Client: The site on my target, a nuclear transport factor 2 family protein, mixes charged groups and hydroxyls with aromatic rings. How can a nanobody cover the greasy parts without stranding polar groups away from water?

Target: MGKIRISKQIILFIGVIAITSCASSTDQKQLDKEMVLQTLKKFDDAVIERDEATLNALTATNLSYGHSSGKIQEKAEFVDDVVNGSFQFVSITNDNQSVNISENVAIVRHILSADATNAGQPAKVHIGIIMVFQLDENDKMVLLARQAYRLPS

Starting nanobody: QVQLQESGGGLVQPGGSLRLSCAASGRTLSEFTTSWFRQAPGKEREFVAVAQWSVGVPFYADSVQGRFTVSRDDAKNTVYLQMNSLKPEDTAVYYCAIDIDLDGIGGYDYWGQGTQVTVSS

Computed backbone of the complex, before any changes:
Amino acid sequence: MGKIRISKQIILFIGVIAITSCASSTDQKQLDKEMVLQTLKKFDDAVIERDEATLNALTATNLSYGHSSGKIQEKAEFVDDVVNGSFQFVSITNDNQSVNISENVAIVRHILSADATNAGQPAKVHIGIIMVFQLDENDKMVLLARQAYRLPS
Amino acid sequence: QVQLQESGGGLVQPGGSLRLSCAASGRTLSEFTTSWFRQAPGKEREFVAVAQWSVGVPFYADSVQGRFTVSRDDAKNTVYLQMNSLKPEDTAVYYCAIDIDLDGIGGYDYWGQGTQVTVSS
């Protein structure tokens, strides 16, 4: 009589503990889309403003910055070209944007359109972009890789 | 790897015309930004004209607007600078340059060796 009632209550208590333990261990460390898009906005603004300190803070030490020509820049060359180069962005628009997150990595795709100057003369950009952001060891989001590619004609 | 070869320079009288050529090997010019620059003795190199073939109409320096025209011949992979109503002030070495990156940053990647234009009576 008493053993059966106690056994039923014990079974329900054990079931609740197991469910709670599984749920608490899995979800707290993922990037979110808002964090990625805020970092992207800061990066684009730093490119427009030629802000060396912000560009260095938002890019990985091992940055791989690829151009549509096949040229690939490391961090130091990329930052120097943005700050001191002849090409200067005036405005940036990112269209058809997608963000895919896997653990500490985010992949962004969009169509970049820009007004710019090159050696003081009007220039335009219209091109496909993939960007890879990651959280570093200090929980800072940085650009790890970027590739530009020609759009279909 | 791209190589650029300018030609068509020479001596011409004021009011005359010349057509400069910029022939490329290795890559198709229609895919890139092509520009003309010039440098007179003792002066800094200055912009003359630019064409972004995929995204707009050519743009010209004020000093040459209405006198100079940029065009291309895709079959010859060649860009032209047609120079009309030439003035002594147009005397310079003329360079073509290309920017092979369509995404900005990096400036002009390849330059020709230049061709001399001399405008004098």

Consultant: That depends on where each side chain lands. All structures and outcomes here are computed, not measured. Numbering runs sequentially along each chain, without an antibody scheme. Mutations are always in the binder, and the parent sequence is the best design so far.

Client: In CDR3, I105 lies against target Y65, H67, F78, D81, V82 and F89. Does I105P leave binding better or worse?

Consultant: Better, by prediction, so it enters the parent sequence. Proline touches only target H67 and K71, but binder V55 now reaches target H126, and binder L102 reaches target I127. Proline restricts the backbone, which may settle the loop enough to outweigh the lost packing.

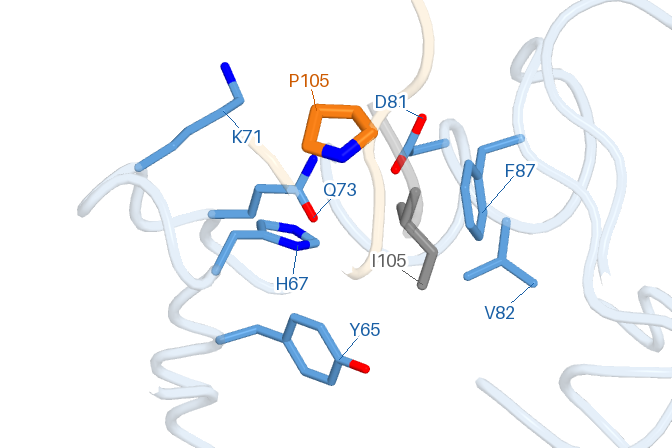
I105P near target H67, K71 and D81, with the old side chain gray, the new one orange and target residues blue. These views use one predicted model apiece and draw its polar contacts as dashes; the text follows the consensus of the predictions, so the two can differ.

Client: I100, also in CDR3, rests on target S69, and its backbone hydrogen-bonds to target R150. Should I worry about I100L?

Consultant: Yes, binding is predicted to worsen. Leucine keeps the S69 contact but loses the R150 bond, and binder D99 and G104 lose their bonds to target N118 and H67. Moving the side chain's branch point may shift this version of the loop.

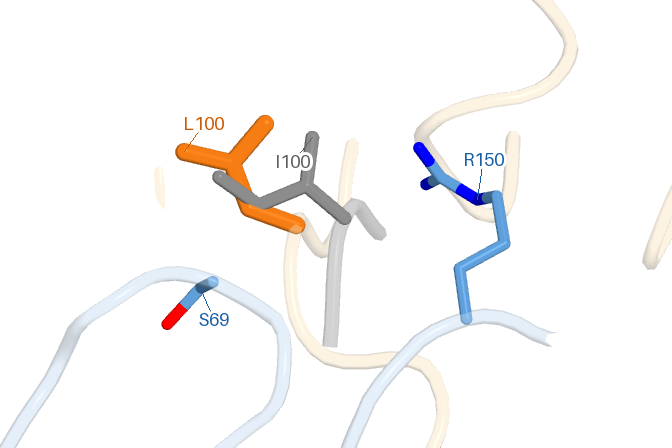
I100L beside target S69 and R150.

Client: Rate P58T with G104R for affinity. P58 in CDR2 has no steady contact, while the G104 backbone bonds to target H67.

Consultant: Positive, the predictions suggest, and both carry forward. T58 makes no steady contact either. R104 lies against target H67 and F87, forms a salt bridge with D81, and bonds to the backbones of D81 and F87. Arginine suits an acid flanked by rings, making it the likelier contributor, though neither mutation is tested alone.

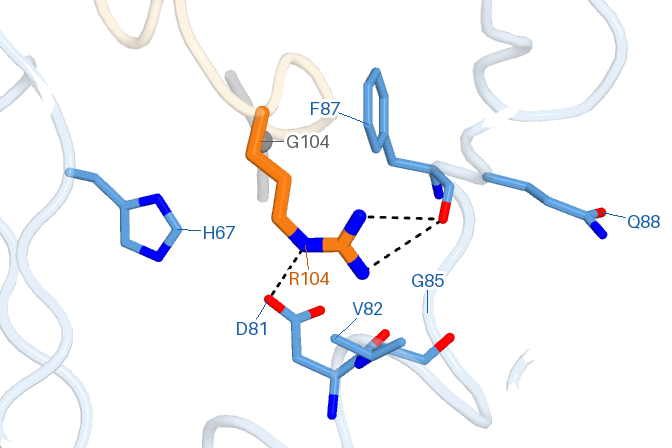
G104R among target H67, D81 and F87.

Client: Would D103L improve the binder? This CDR3 aspartate hydrogen-bonds to target H67 and S68, pairs with R146, and touches I127 and A148.

Consultant: Probably not; it looks far worse, with no reliable bound arrangement predicted. Leucine is similar in size but can neither accept hydrogen bonds nor balance R146. Despite its greasy neighbors, this spot seems to need the carboxylate.

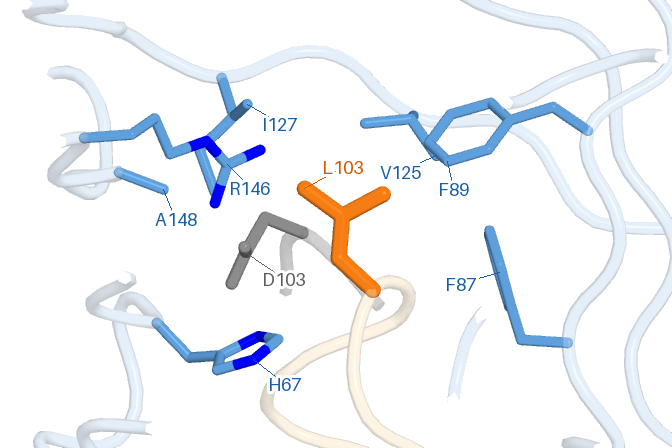
D103L among target H67, I127, R146 and A148.

Client: Is binding better or worse with E31P, F59L, D103E and P105G? E31 in CDR1 pairs with target R150, F59 in CDR2 covers target P122, D103 pairs with target R146, and P105 now touches target F87 and V125.

Consultant: Far worse, as modelled, with no dependable pose. Glutamate may be too long for the aspartate's site, and glycine may loosen the loop, but the four effects cannot be separated.

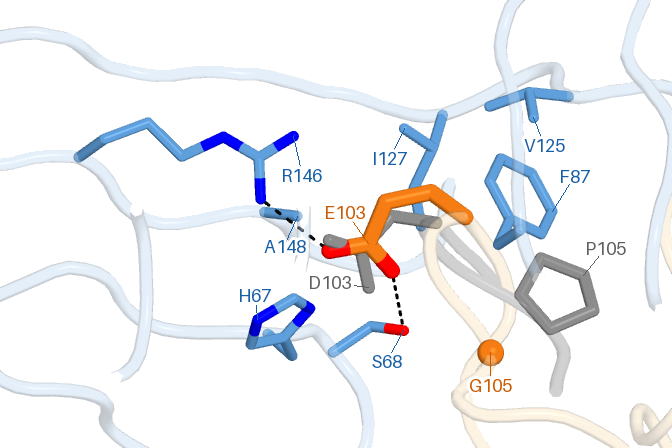
D103E and P105G near target H67, F87, V125 and R146.

Client: I'm worried about F59L, I100D, D101N and R104G together. Should I be? F59, I100 and R104 contact target P122, S69 and D81 respectively, while D101 only grazes target H67, S68 and S69.

Consultant: Yes, binding is predicted to worsen greatly, and no convincing complex emerges. Glycine cannot reproduce the arginine's salt bridge, a plausible cost among several.

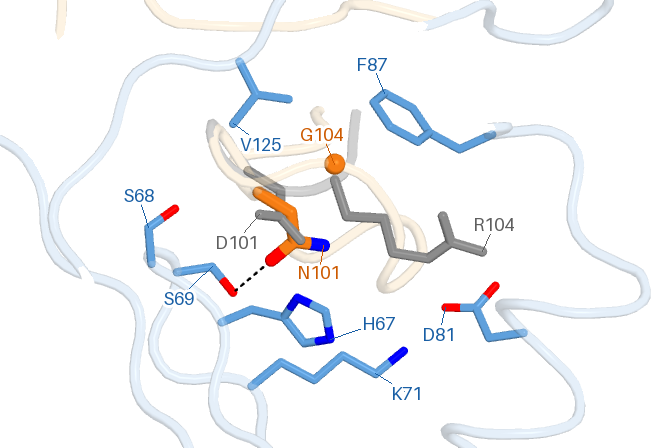
R104G and D101N near target H67, S69, D81 and F87.

Client: Rate V55S, F59L, I100V and P105L. The old residues rest, in order, on target H126, P122, S69, and F87 with V125.

Consultant: Strongly negative for predicted affinity, with the binder's placement uncertain. Three side chains shrink and the proline's restraint disappears, so both packing and loop shape could suffer.

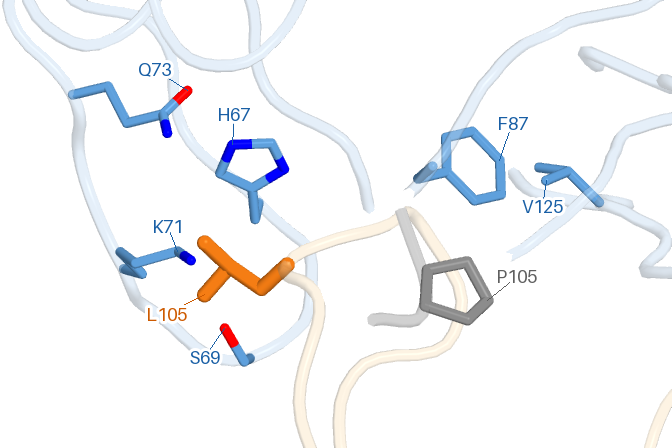
P105L near target H67, F87 and V125, with the variant overlaid on the parent's pose.

Client: Would F59T, D101L, L102S and D103E help? F59 covers target P122, D101 brushes target H67 through S69, L102 touches target R150 and bonds through its backbone to target S68, and D103 pairs with target R146.

Consultant: Probably not; the prediction is far worse and yields no trustworthy pose. Three consecutive CDR3 residues change along with the CDR2 ring, so the cause stays open.

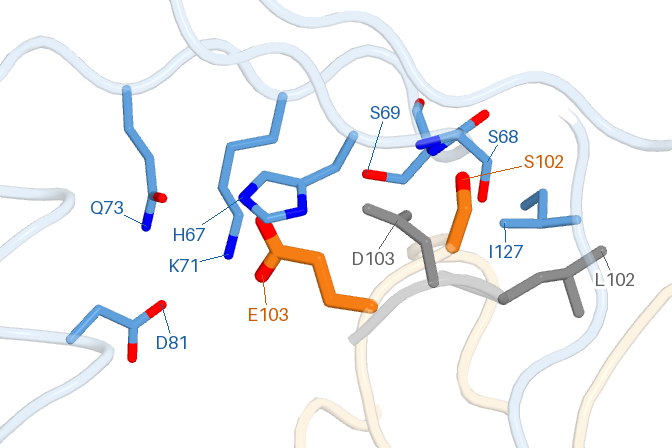
D103E and L102S near target H67, S68 and I127, with the variant overlaid on the parent's pose.

Client: E31 forms a salt bridge with target R150. Tell me whether E31L binds better or worse than the parent sequence.

Consultant: Better, in the prediction, and it is kept. Leucine now leans on R150. Arginine offers a hydrocarbon stem as well as a charge, and covering it may be worth more than an ion pair competing with water.

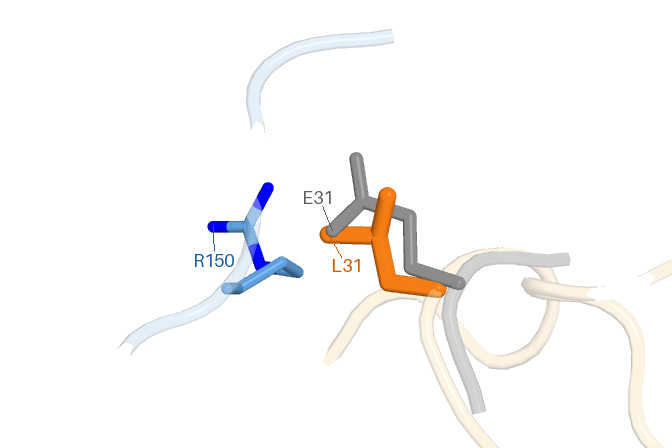
E31L beside target R150.

Client: Might V55G, I100L, L102V and D103E wreck binding? V55 touches target H126, I100 target S69, and L102 target I127 and R150, while D103 bonds to target H67, S68 and R146.

Consultant: Yes, a large loss is predicted, with no credible pose. Two hydrophobic side chains shrink while the acid lengthens. Every variant with D103E so far fares badly, although it always comes with other mutations.

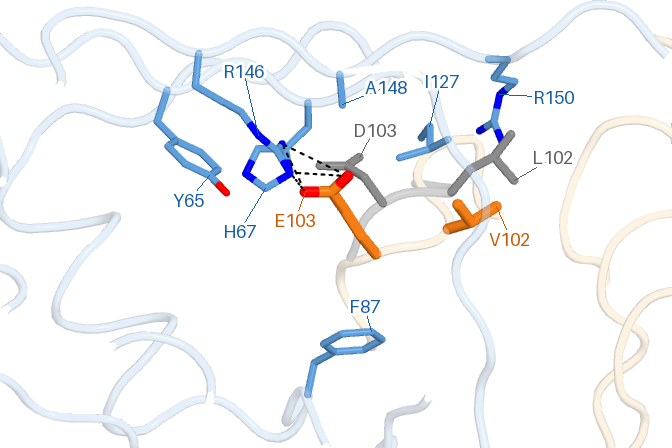
D103E and L102V among target H67, I127, R146 and R150.

Client: Rate F59L alone. The phenylalanine sits on target P122.

Consultant: Strongly negative for computed affinity. Leucine still touches P122, and the binder's G106 backbone even gains a bond to target N118, so the contacts don't explain the drop. Perhaps a flat aromatic face fits the proline ring much better. This mutation could also account for much of the loss in earlier variants carrying it.

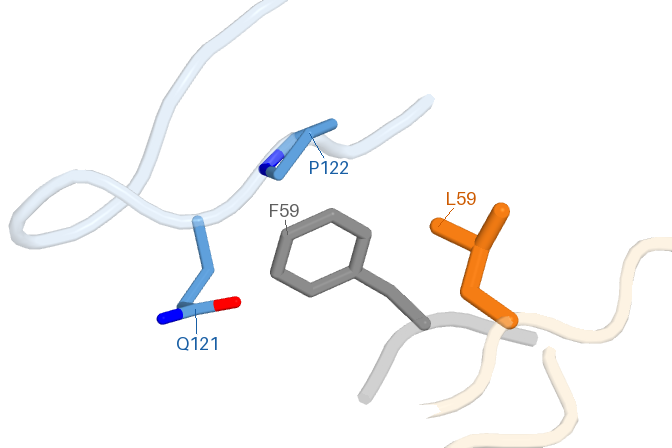
F59L beside target Q121 and P122.

Client: Would L31Y, I100L, D101V and L102I make it better? L31 touches target R150, I100 rests on target S69, D101 now hydrogen-bonds to that serine, and L102 contacts target S68, I127 and R150.

Consultant: Probably not; predicted binding is much worse, with no well-defined complex. Valine cannot make the aspartate's side-chain bonds, and two new beta-branched residues may distort the loop, but no single cause is established.

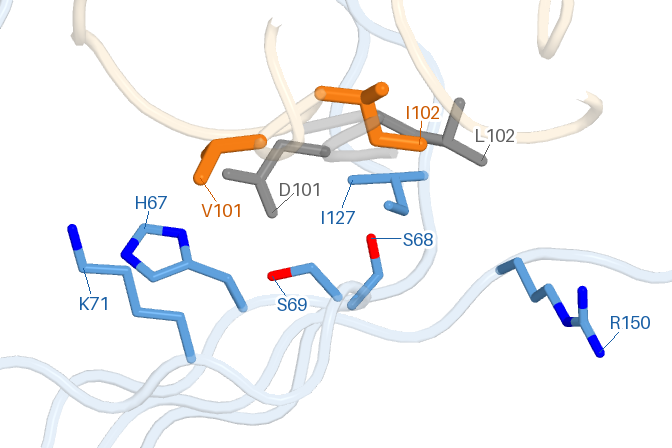
L102I and D101V near target S68, S69, I127 and R150.

Client: G107 in CDR3 has no steady contact. Is G107I better or worse?

Consultant: Neither; predicted binding is about equal, and the parent sequence stays. Isoleucine just skims target N118. The binder's P105 backbone gains a bond to N118 while binder D101 loses one to the target S69 backbone, so these changes may cancel.

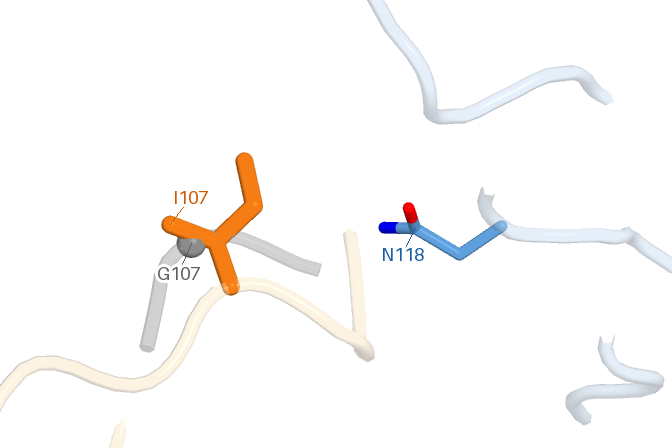
G107I beside target N118.

Client: Should F59L, I100R, L102F and D103G worry me? The old residues contact target P122, S69, I127 with R150, and H67 with R146, respectively.

Consultant: Yes, binding is predicted to fall sharply, without a reliable pose. The variant removes both F59 and D103, each costly to replace alone, so it says little about the other two mutations.

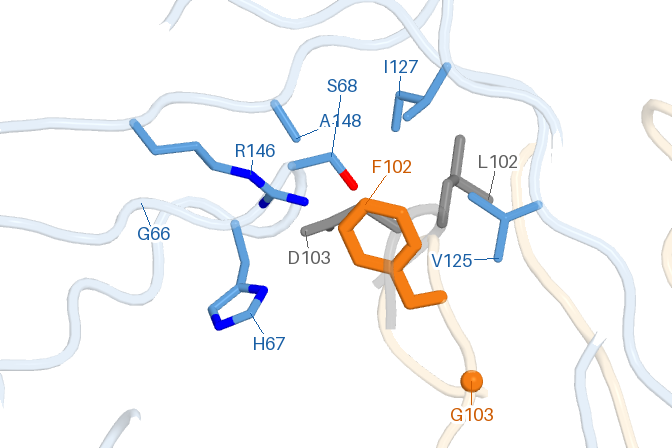
D103G and L102F near target H67, I127 and R146, with the variant overlaid on the parent's pose.

Client: Rate S54D, D99S, I100L and G107I. I100 touches target S69, and the other three have no steady contacts.

Consultant: Positive for predicted affinity, and all four are kept. D54 grazes target H126, L100 target S68 and S69, and I107 target S86 and N118, while S99 has no steady partner. Elsewhere, binder D101 gains a salt bridge with target K71 and the binder's L31 backbone bonds to target R150, though binder D103 loses a bond to target S68. The benefit therefore seems indirect. Earlier, I100L alone looked worse and G107I neutral, so context appears to matter.

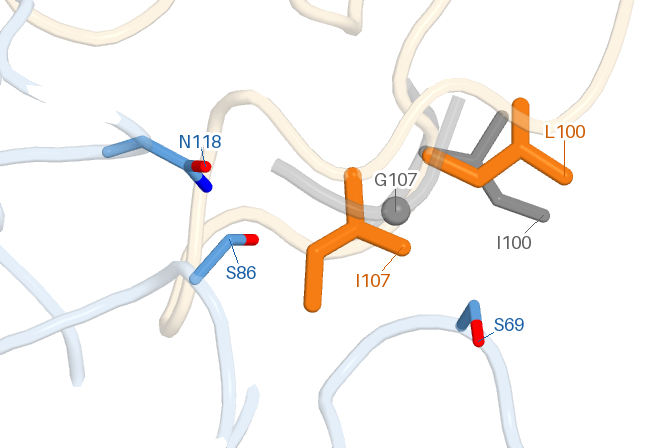
I100L and G107I near target S69, S86 and N118.

Client: Which design comes out best overall?

Consultant: That last variant, predicted to bind far better than the start. It carries E31L, S54D, P58T, D99S, I100L, G104R, I105P and G107I.

Final nanobody: QVQLQESGGGLVQPGGSLRLSCAASGRTLSLFTTSWFRQAPGKEREFVAVAQWDVGVTFYADSVQGRFTVSRDDAKNTVYLQMNSLKPEDTAVYYCAISLDLDRPGIYDYWGQGTQVTVSS

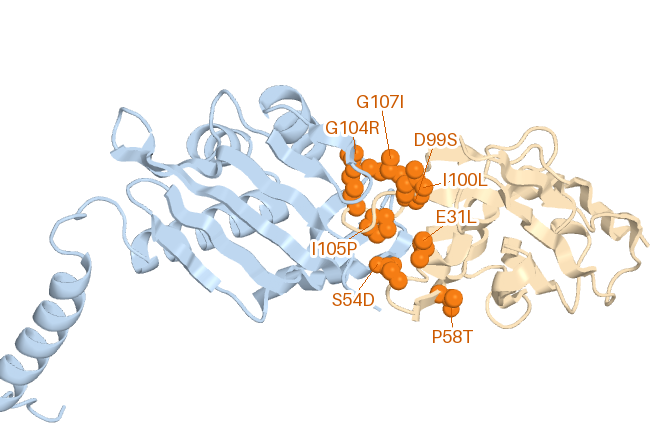
The whole final complex, with the target pale blue, the binder pale orange and side chains that differ from the start as orange spheres.

Client: So what does this target want from a binder?

Consultant: The predictions favor a CDR3 with precisely placed charges: D103 against target H67 and R146, D101 against target S69 and K71, and R104 against target D81 and F87. Of these, only position 103 is tested alone. They also favor proline at binder position 105, probably for loop shape, leucine at 31 against target R150, and phenylalanine at 59 over target P122. Binder V55 and L102 add hydrophobic contact with target H126 and R150, though their individual worth is unknown.

The predictions argue against trading D103 or F59 for leucine, and against changing several contacting residues at once. The combinations they favor mostly alter positions that had little or no side-chain contact, leaving the anchors in place.